Q: An arginine sits among leucines and lysines on the helical surface of this target, a DUF465 domain-containing protein from Methylobacterium.

The target sequence is: MVNAQDKANAALLIAEADRLERLADEMAADSTRHCGGTAEKLRGLKQAHLVRMEAQGLREKAERLTS

The starting antibody Fv is: VH: QVQLVQSGAEVKKPGSSVKVSCKASGGSVRESFVSWVRQAPGQGLEWMGWIVPILDLENYAQKFQGRVIITADESSNTAYMELNSLKSEDTAVYYCAKGSDGLIFQALADGSIYFDIWGQGTMVTVSS VL: DIVLTQTPLSLPVSLGDQASISCRSSQSLLRSNGNNYLHWYLQKPGQSPKLLIYKASNRASGVPDRFSGSGSGTDFTLKISRVEAEDLGVYFCSQASTTQPITFGAGTKLELK

Here is the predicted structure of the unmutated complex.
């Protein structure tokens, strides 16, 4: 049974995941616009990917709290 | 034009291991998502995992975690998939697949992966 | 894991018919950037899969314009306006993102009546 505390905590996790997704989108856009060498651009895109992985982790944690 | 050529068919006993190779020509293994997908006889497609060698990024399907190892040898432009502790249900055609050069930037930027280049497949038969 | 349900599993046609194949996802495949990470592949008999449509509606290089993809979120459709003999085979939908396990639908066999 999902209680009110678990619902509130899940909502906070989802809000943070949404924030991280927006951050990752900005990081990827910045990396694409700033043409350094191939390795520098890929490094920036990797960082955006890692932020998206963190957001996905928060979504999975929120799902566990409300299931 | 990019091609992926896989190693030949294998017959294995239960409990053994298999290592399938996937050599790219006309494109890079190092700077791409290289994925492995299998298809048991008469069945659908099952994703096993992918790597991006230049970034040291890997992702494995949970079903295969601990049994599958995906690697790349940049000097020979070849990816490998090793499946350990083989069982009869591992009998399948194993495909390698990758995106065209440059798709890695799009995939990392928007988070979407797709594979426009596939190897010819390698039949692995596991029987006693 | 995200489950993809394809309908129908078998689609008998005559050459020249329009064909329509559905793929439904257990979770939304629409990202905040507006892209749907749903793709379509064709596997002809005895061959490897080939990419037809990426990100729901974009035709891959060399794919004829009689193929079109549409849909968003959880419901996606592949249409063939006029089926030709080389279109016969098994069509798979796939969802694939960098952050989740890749999954495939069970396939739709397009075959002659």
């Amino acid at each position: 049974m999902v209680n009110a505390q678990d619902k509130a905590n899940a909502a906070l996790l989802i809000a943070e995941a949404d924030r991280l997704e927006r951050l990752a989108d900005e990081m990827a856009a910045d990396s694409t616009r700033h043409c350094g060498g191939t390795a520098e651009k890929l490094r920036g895109l990797k960082q955006a990917h890692l932020v998206r992985m963190e957001a996905q982790g928060l979504r999975e944690k929120a799902e566990r709290l409300t299931s | 034009q990019v091609q992926l050529v896989q190693s030949g068919a294998e017959v294995k006993k239960p409990g053994s291991s298999v290592k399938v190779s996937c050599k790219a020509s006309g494109g890079s293994v190092r700077e791409s998502f290289v994925s492995w997908v299998r298809q048991a006889p008469g069945q659908g497609l099952e994703w096993m995992g992918w790597i991006v060698p230049i970034l040291d990024l890997e992702n494995y399907a949970q079903k295969f975690q601990g049994r599958v190892i995906i690697t790349a040898d940049e000097s020979s432009n070849t990816a490998y998939m090793e499946l350990n502790s083989l069982k009869s249900e591992d009998t399948a055609v194993y495909y390698c697949a990758k995106g065209s050069d440059g798709l890695i930037f799009q995939a990392l930027a928007d988070g979407s992966i797709y594979f426009d280049i596939w190897g010819q497949g390698t039949m692995v038969t596991v029987s006693s | 894991d995200i489950v993809l349900t394809q309908t129908p599993l078998s689609l008998p046609v005559s050459l020249g018919d329009q064909a329509s194949i559905s793929c439904r996802s257990s979770q939304s495949l629409l990202r905040s950037n507006g892209n749907n990470y749903l793709h379509w592949y064709l596997q002809k008999p005895g061959q490897s899969p080939k990419l037809l449509i990426y990100k729901a509606s974009n035709r891959a290089s060399g794919v004829p314009d009689r193929f079109s993809g549409s849909g968003s979120g959880t419901d996606f459709t592949l249409k063939i306006s006029r089926v030709e003999a080389e279109d016969l085979g098994v069509y798979f939908c796939s969802q694939a993102s960098t952050t989740q396990p890749i999954t495939f639908g069970a396939g739709t066999k397009l075959e002659l009546k």

How do they meet?

A: Every structure and binding outcome here is a prediction from a modeled interface, with nothing measured. HC and LC mark the binder's heavy and light chains, each numbered sequentially, and residues without a prefix are the target's.

That arginine, R52, makes backbone hydrogen bonds with HC L108 and HC A109, with the like-charged LC R31 nearby. Hydrophobic residues of CDR-H2 and CDR-H3 cover K41, L42, L45, K46 and H49, while CDR-L3 rests against R52, M53 and Q56.

Q: In what direction, if any, would HC L55V + HC L103E + HC F105L move binding?

A: Upward, by prediction, so this variant becomes the parent sequence. In CDR-H2, HC V55 keeps the leucine's contacts with L42 and K46, including the backbone hydrogen bond to K46. In CDR-H3, HC L105 covers K41, L42 and L45 as the phenylalanine does, HC 103 has no lasting contact in either form, and HC L108 loses H49. These contacts don't explain the gain, and no single substitution can take the credit.

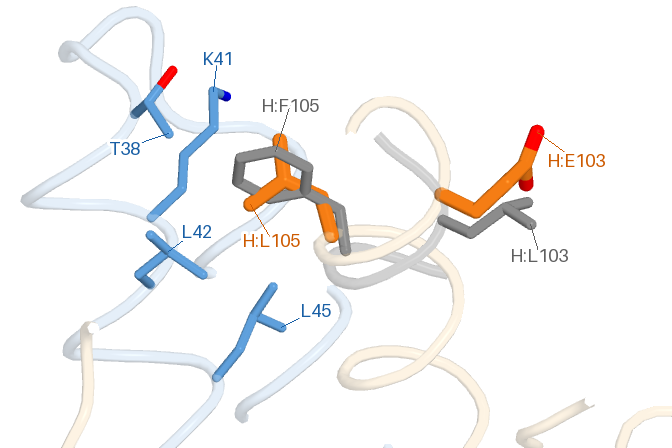
HC F105L and HC L103E are shown with T38, K41, L42 and L45, with old side chains gray, new ones orange and target residues blue. In every panel, a dashed line is a polar contact in that particular model; the text counts only contacts that most of the models share.

Q: How does HC L57S + HC I104L + LC T98R change affinity?

A: It is predicted to lower it. HC 57 trades packing against K46 and H49 for a hydrogen bond to H49, HC 104 loses L42, and LC 98 loses its hydrogen bond to H49. HC F33 and HC W50 gain contacts around H49, but HC V55 gives up L42 and its bond to K46, and HC L105 leaves K41. Poorer coverage around L42 may be the cost.

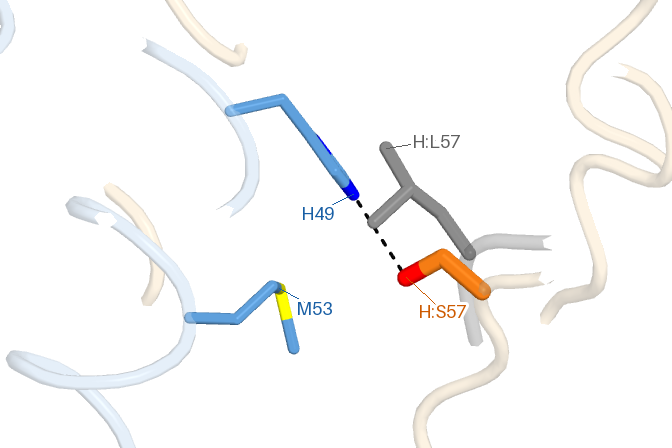
HC L57S is shown with H49 and M53, with the old binder laid onto the new pose.

Q: Does LC T99Q reduce the binder's affinity?

A: Yes, it reduces the predicted affinity. The CDR-L3 threonine touches R52 and M53, whereas glutamine keeps only R52, and HC L105 also loses L45. Threonine's methyl group may suit the nonpolar methionine better than a long polar side chain does.

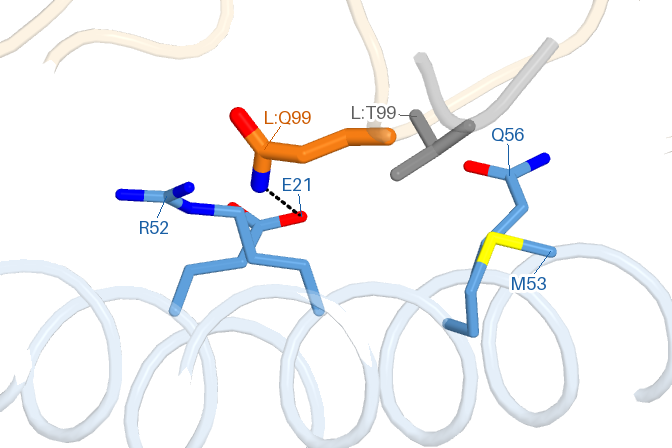
LC T99Q is shown with E21, R52, M53 and Q56.

Q: Which way, if any, would HC L57Q move binding?

A: Sharply downward, in the prediction. HC L57 lies against K46 and H49, and with glutamine the binder has no reliable placement. Since this substitution stands alone, a fair inference is that the lysine's carbon chain and the histidine ring favor a nonpolar partner.

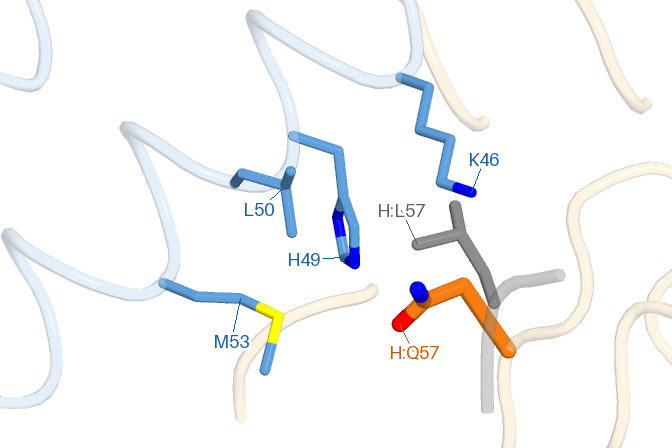
HC L57Q is shown with K46, H49, L50 and M53.

Q: How does HC V55F + HC L105I + HC L108V change affinity?

A: It is expected to lower it greatly. In the parent sequence these residues together cover K41, L42, L45 and K46, but the variant's pose is too uncertain for new contacts to be read. Phenylalanine adds bulk, while isoleucine and valine branch close to the backbone, and any of them might spoil the fit.

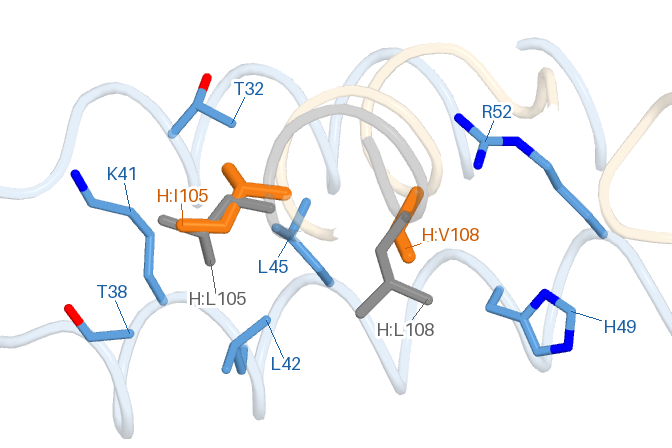
HC L105I and HC L108V are shown with target residues including K41, L42, L45 and R52.

Q: Does HC V55L + HC L105F + LC Y37I reduce affinity?

A: No, predicted affinity stays about as it is, and the parent sequence is kept. HC L55 holds K46 but not L42, HC F105 adds T38, and LC 37 stays off the target. Elsewhere, HC L108 regains H49 and LC R31 forms a salt bridge with E21, while HC I54 loses L42 and HC L57 loses K46. Gains and losses may cancel.

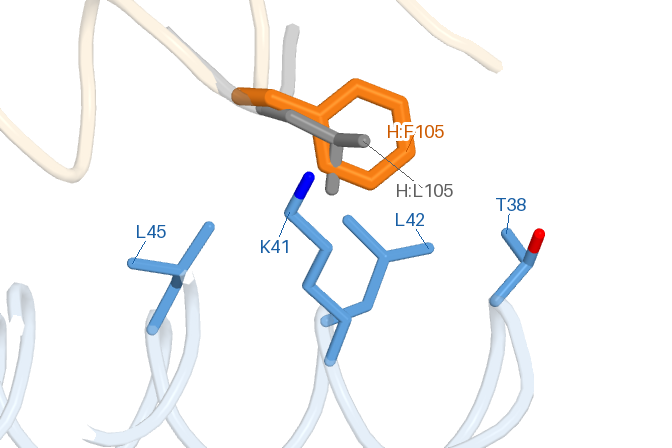
HC L105F is shown with T38, K41, L42 and L45.

Q: In what direction, if any, would LC R31P move binding?

A: In neither; modeled binding stays roughly put. Neither arginine nor proline at this CDR-L1 position holds a steady contact here, so there seems little to lose.

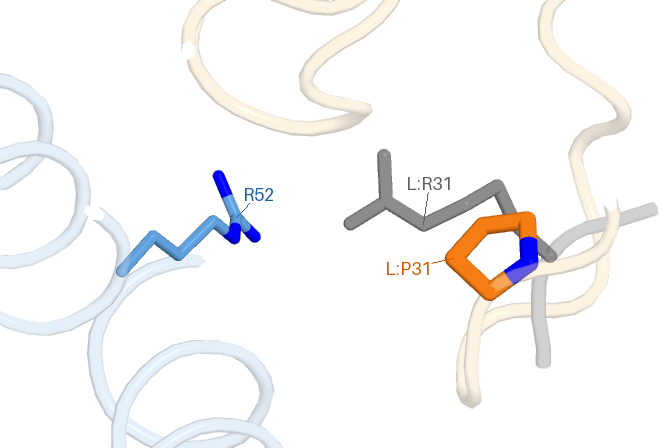
LC R31P is shown with R52.

Q: How does HC V55F + HC L108I + LC T99P change affinity?

A: It is predicted to lower it severely. The replaced residues touch L42, L45, K46, R52 and M53, and the variant cannot be placed with confidence. Both variants containing HC V55F fare badly, which could mean crowding, but both also alter HC L108, so the cause stays open.

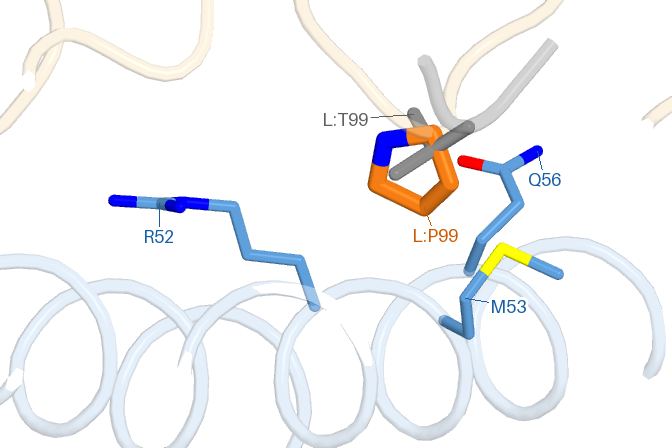
LC T99P is shown with R52, M53 and Q56.

Q: Does LC R31T reduce affinity?

A: No, computed affinity is much the same. Threonine, like the arginine, makes no lasting contact, again suggesting a tolerant position in this parent sequence.

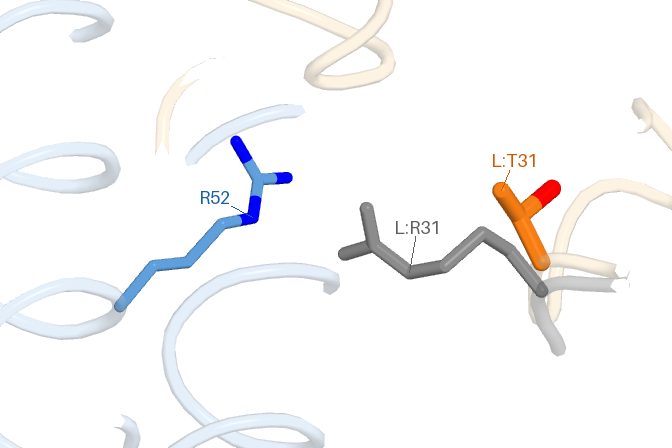
LC R31T is shown with R52.

Q: Which way, if any, would HC D56S + LC R31K + LC T99S move binding?

A: Downward, by prediction. HC 56 only grazes K46 before and after, and LC 31 stays free. LC S99 keeps R52 but loses M53, while HC W50 picks up H49. Serine lacks threonine's methyl group, and the lost M53 contact echoes LC T99Q, though the other substitutions may contribute.

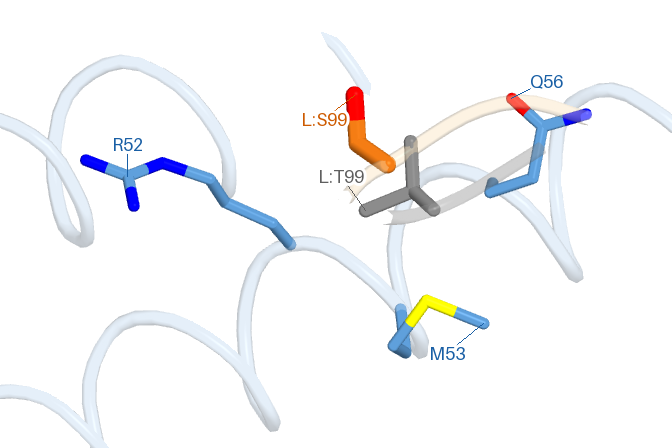
LC T99S is shown with R52, M53 and Q56.

Q: How does LC Y37T change affinity?

A: It is predicted to raise it, and the substitution joins the parent sequence. Neither tyrosine nor threonine engages the target, but nearby LC N33 gains a backbone hydrogen bond to D25. Threonine may let CDR-L1 settle differently. Removing the ring may not be enough, since the variant containing LC Y37I gains no such bond.

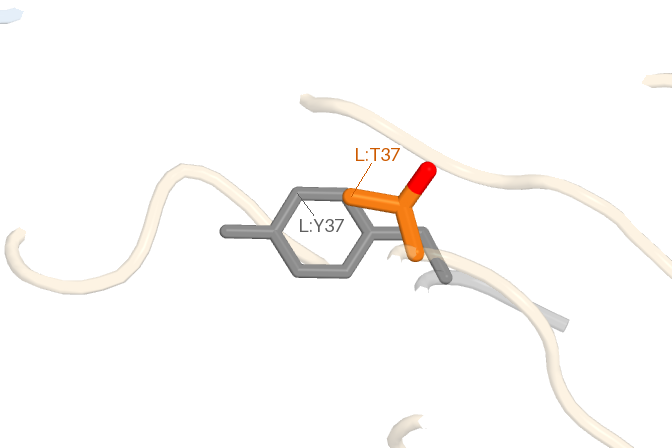
LC Y37T is shown, with no target residue close enough to draw.

Q: Does HC G111K reduce affinity?

A: Yes, it greatly reduces modeled affinity. The CDR-H3 glycine only brushes R52. Lysine forms a salt bridge with D25, but also lies against R52, bringing two positive charges together. The backbone hydrogen bonds from HC A109 to R52 and from LC N33 to D25 disappear. Repulsion and crowding plausibly outweigh the new salt bridge.

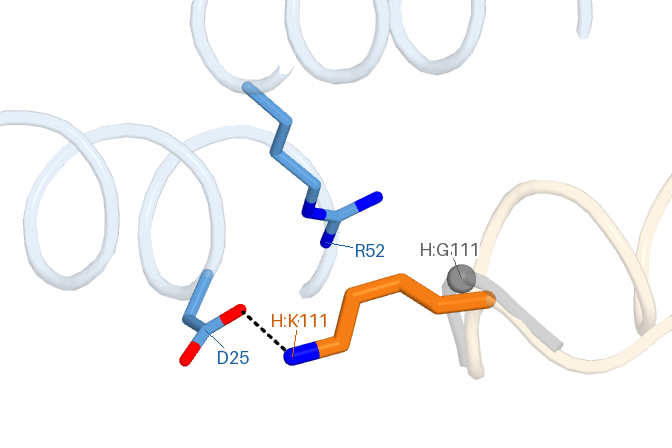
HC G111K is shown with D25 and R52.

Q: In what direction, if any, would HC S112A move binding?

A: Upward, in the prediction, and it is carried into the parent sequence. Neither serine nor alanine has a steady target contact, so the contacts offer no explanation. An effect on the shape of CDR-H3 is only a guess.

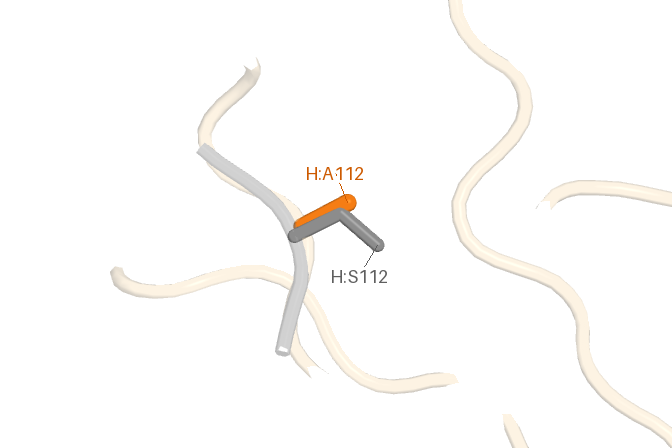
HC S112A is shown, with no target residue near enough to draw.

Q: How does HC R30S + HC D56E + HC D116Q change affinity?

A: It is expected to leave it about unchanged, so the parent sequence stands. HC 30 and HC 116 stay clear of the target, and HC E56 skims K46 just as the aspartate does. These charges appear peripheral.

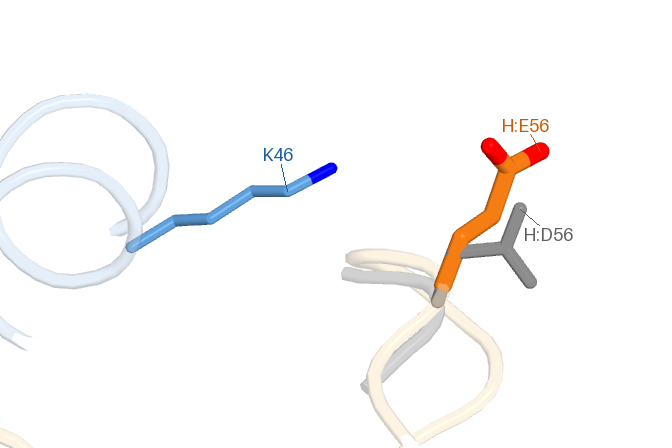
HC D56E is shown with K46.

Q: Does HC L105F + HC G111P + LC N33W reduce affinity?

A: Yes, the predicted drop is large. HC F105 again adds T38, and HC P111 presses against R52. LC W33 loses the asparagine's packing and backbone hydrogen bond with D25, merely grazing D25 and A29. At Q56, LC Q100 gains a hydrogen bond while LC T99 loses contact. Since HC L105F also appears in a neutral variant, the rigid proline and bulky tryptophan are the likelier causes.

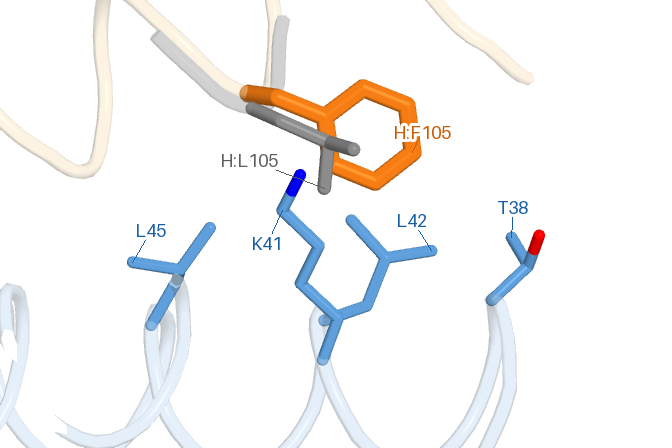
HC L105F is shown with T38, K41, L42 and L45.

Q: Which design comes out best overall?

A: The one carrying HC L55V + HC L103E + HC F105L + HC S112A + LC Y37T. It is predicted to bind far better than the start, with moderate confidence in its interface. Its CDR-L1 engages two acidic residues: LC R31 forms a salt bridge with E21, though still near R52, and LC S32 and LC N33 hydrogen-bond to D25.

Its sequence is: VH: QVQLVQSGAEVKKPGSSVKVSCKASGGSVRESFVSWVRQAPGQGLEWMGWIVPIVDLENYAQKFQGRVIITADESSNTAYMELNSLKSEDTAVYYCAKGSDGEILQALADGAIYFDIWGQGTMVTVSS VL: DIVLTQTPLSLPVSLGDQASISCRSSQSLLRSNGNNTLHWYLQKPGQSPKLLIYKASNRASGVPDRFSGSGSGTDFTLKISRVEAEDLGVYFCSQASTTQPITFGAGTKLELK

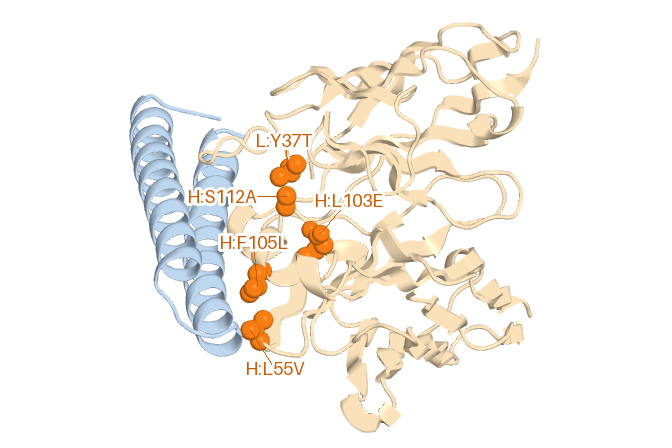
The whole final complex is shown with the target pale blue, the binder pale orange and side chains that differ from the start as orange spheres.

Q: What does this target want from a binder?

A: The predictions favor aliphatic side chains over K41, L42, L45, K46 and H49, supplied by HC I54, HC V55, HC L57, HC I104, HC L105 and HC L108. The evidence is clearest for leucine at HC 57. Around R52, they favor backbone hydrogen bonds from HC L108 and HC A109, glycine at HC 111, and a threonine at LC 99 that also reaches M53. Away from the contacts, they prefer alanine at HC 112 and threonine at LC 37, the latter accompanying the bond from LC N33 to D25.

They disfavor glutamine at HC 57 or LC 99 and lysine at HC 111, beside R52. Bulky aromatics at HC 55 or LC 33, proline at HC 111 or LC 99, and replacements for HC L108 also look risky, though that evidence comes only from combined substitutions.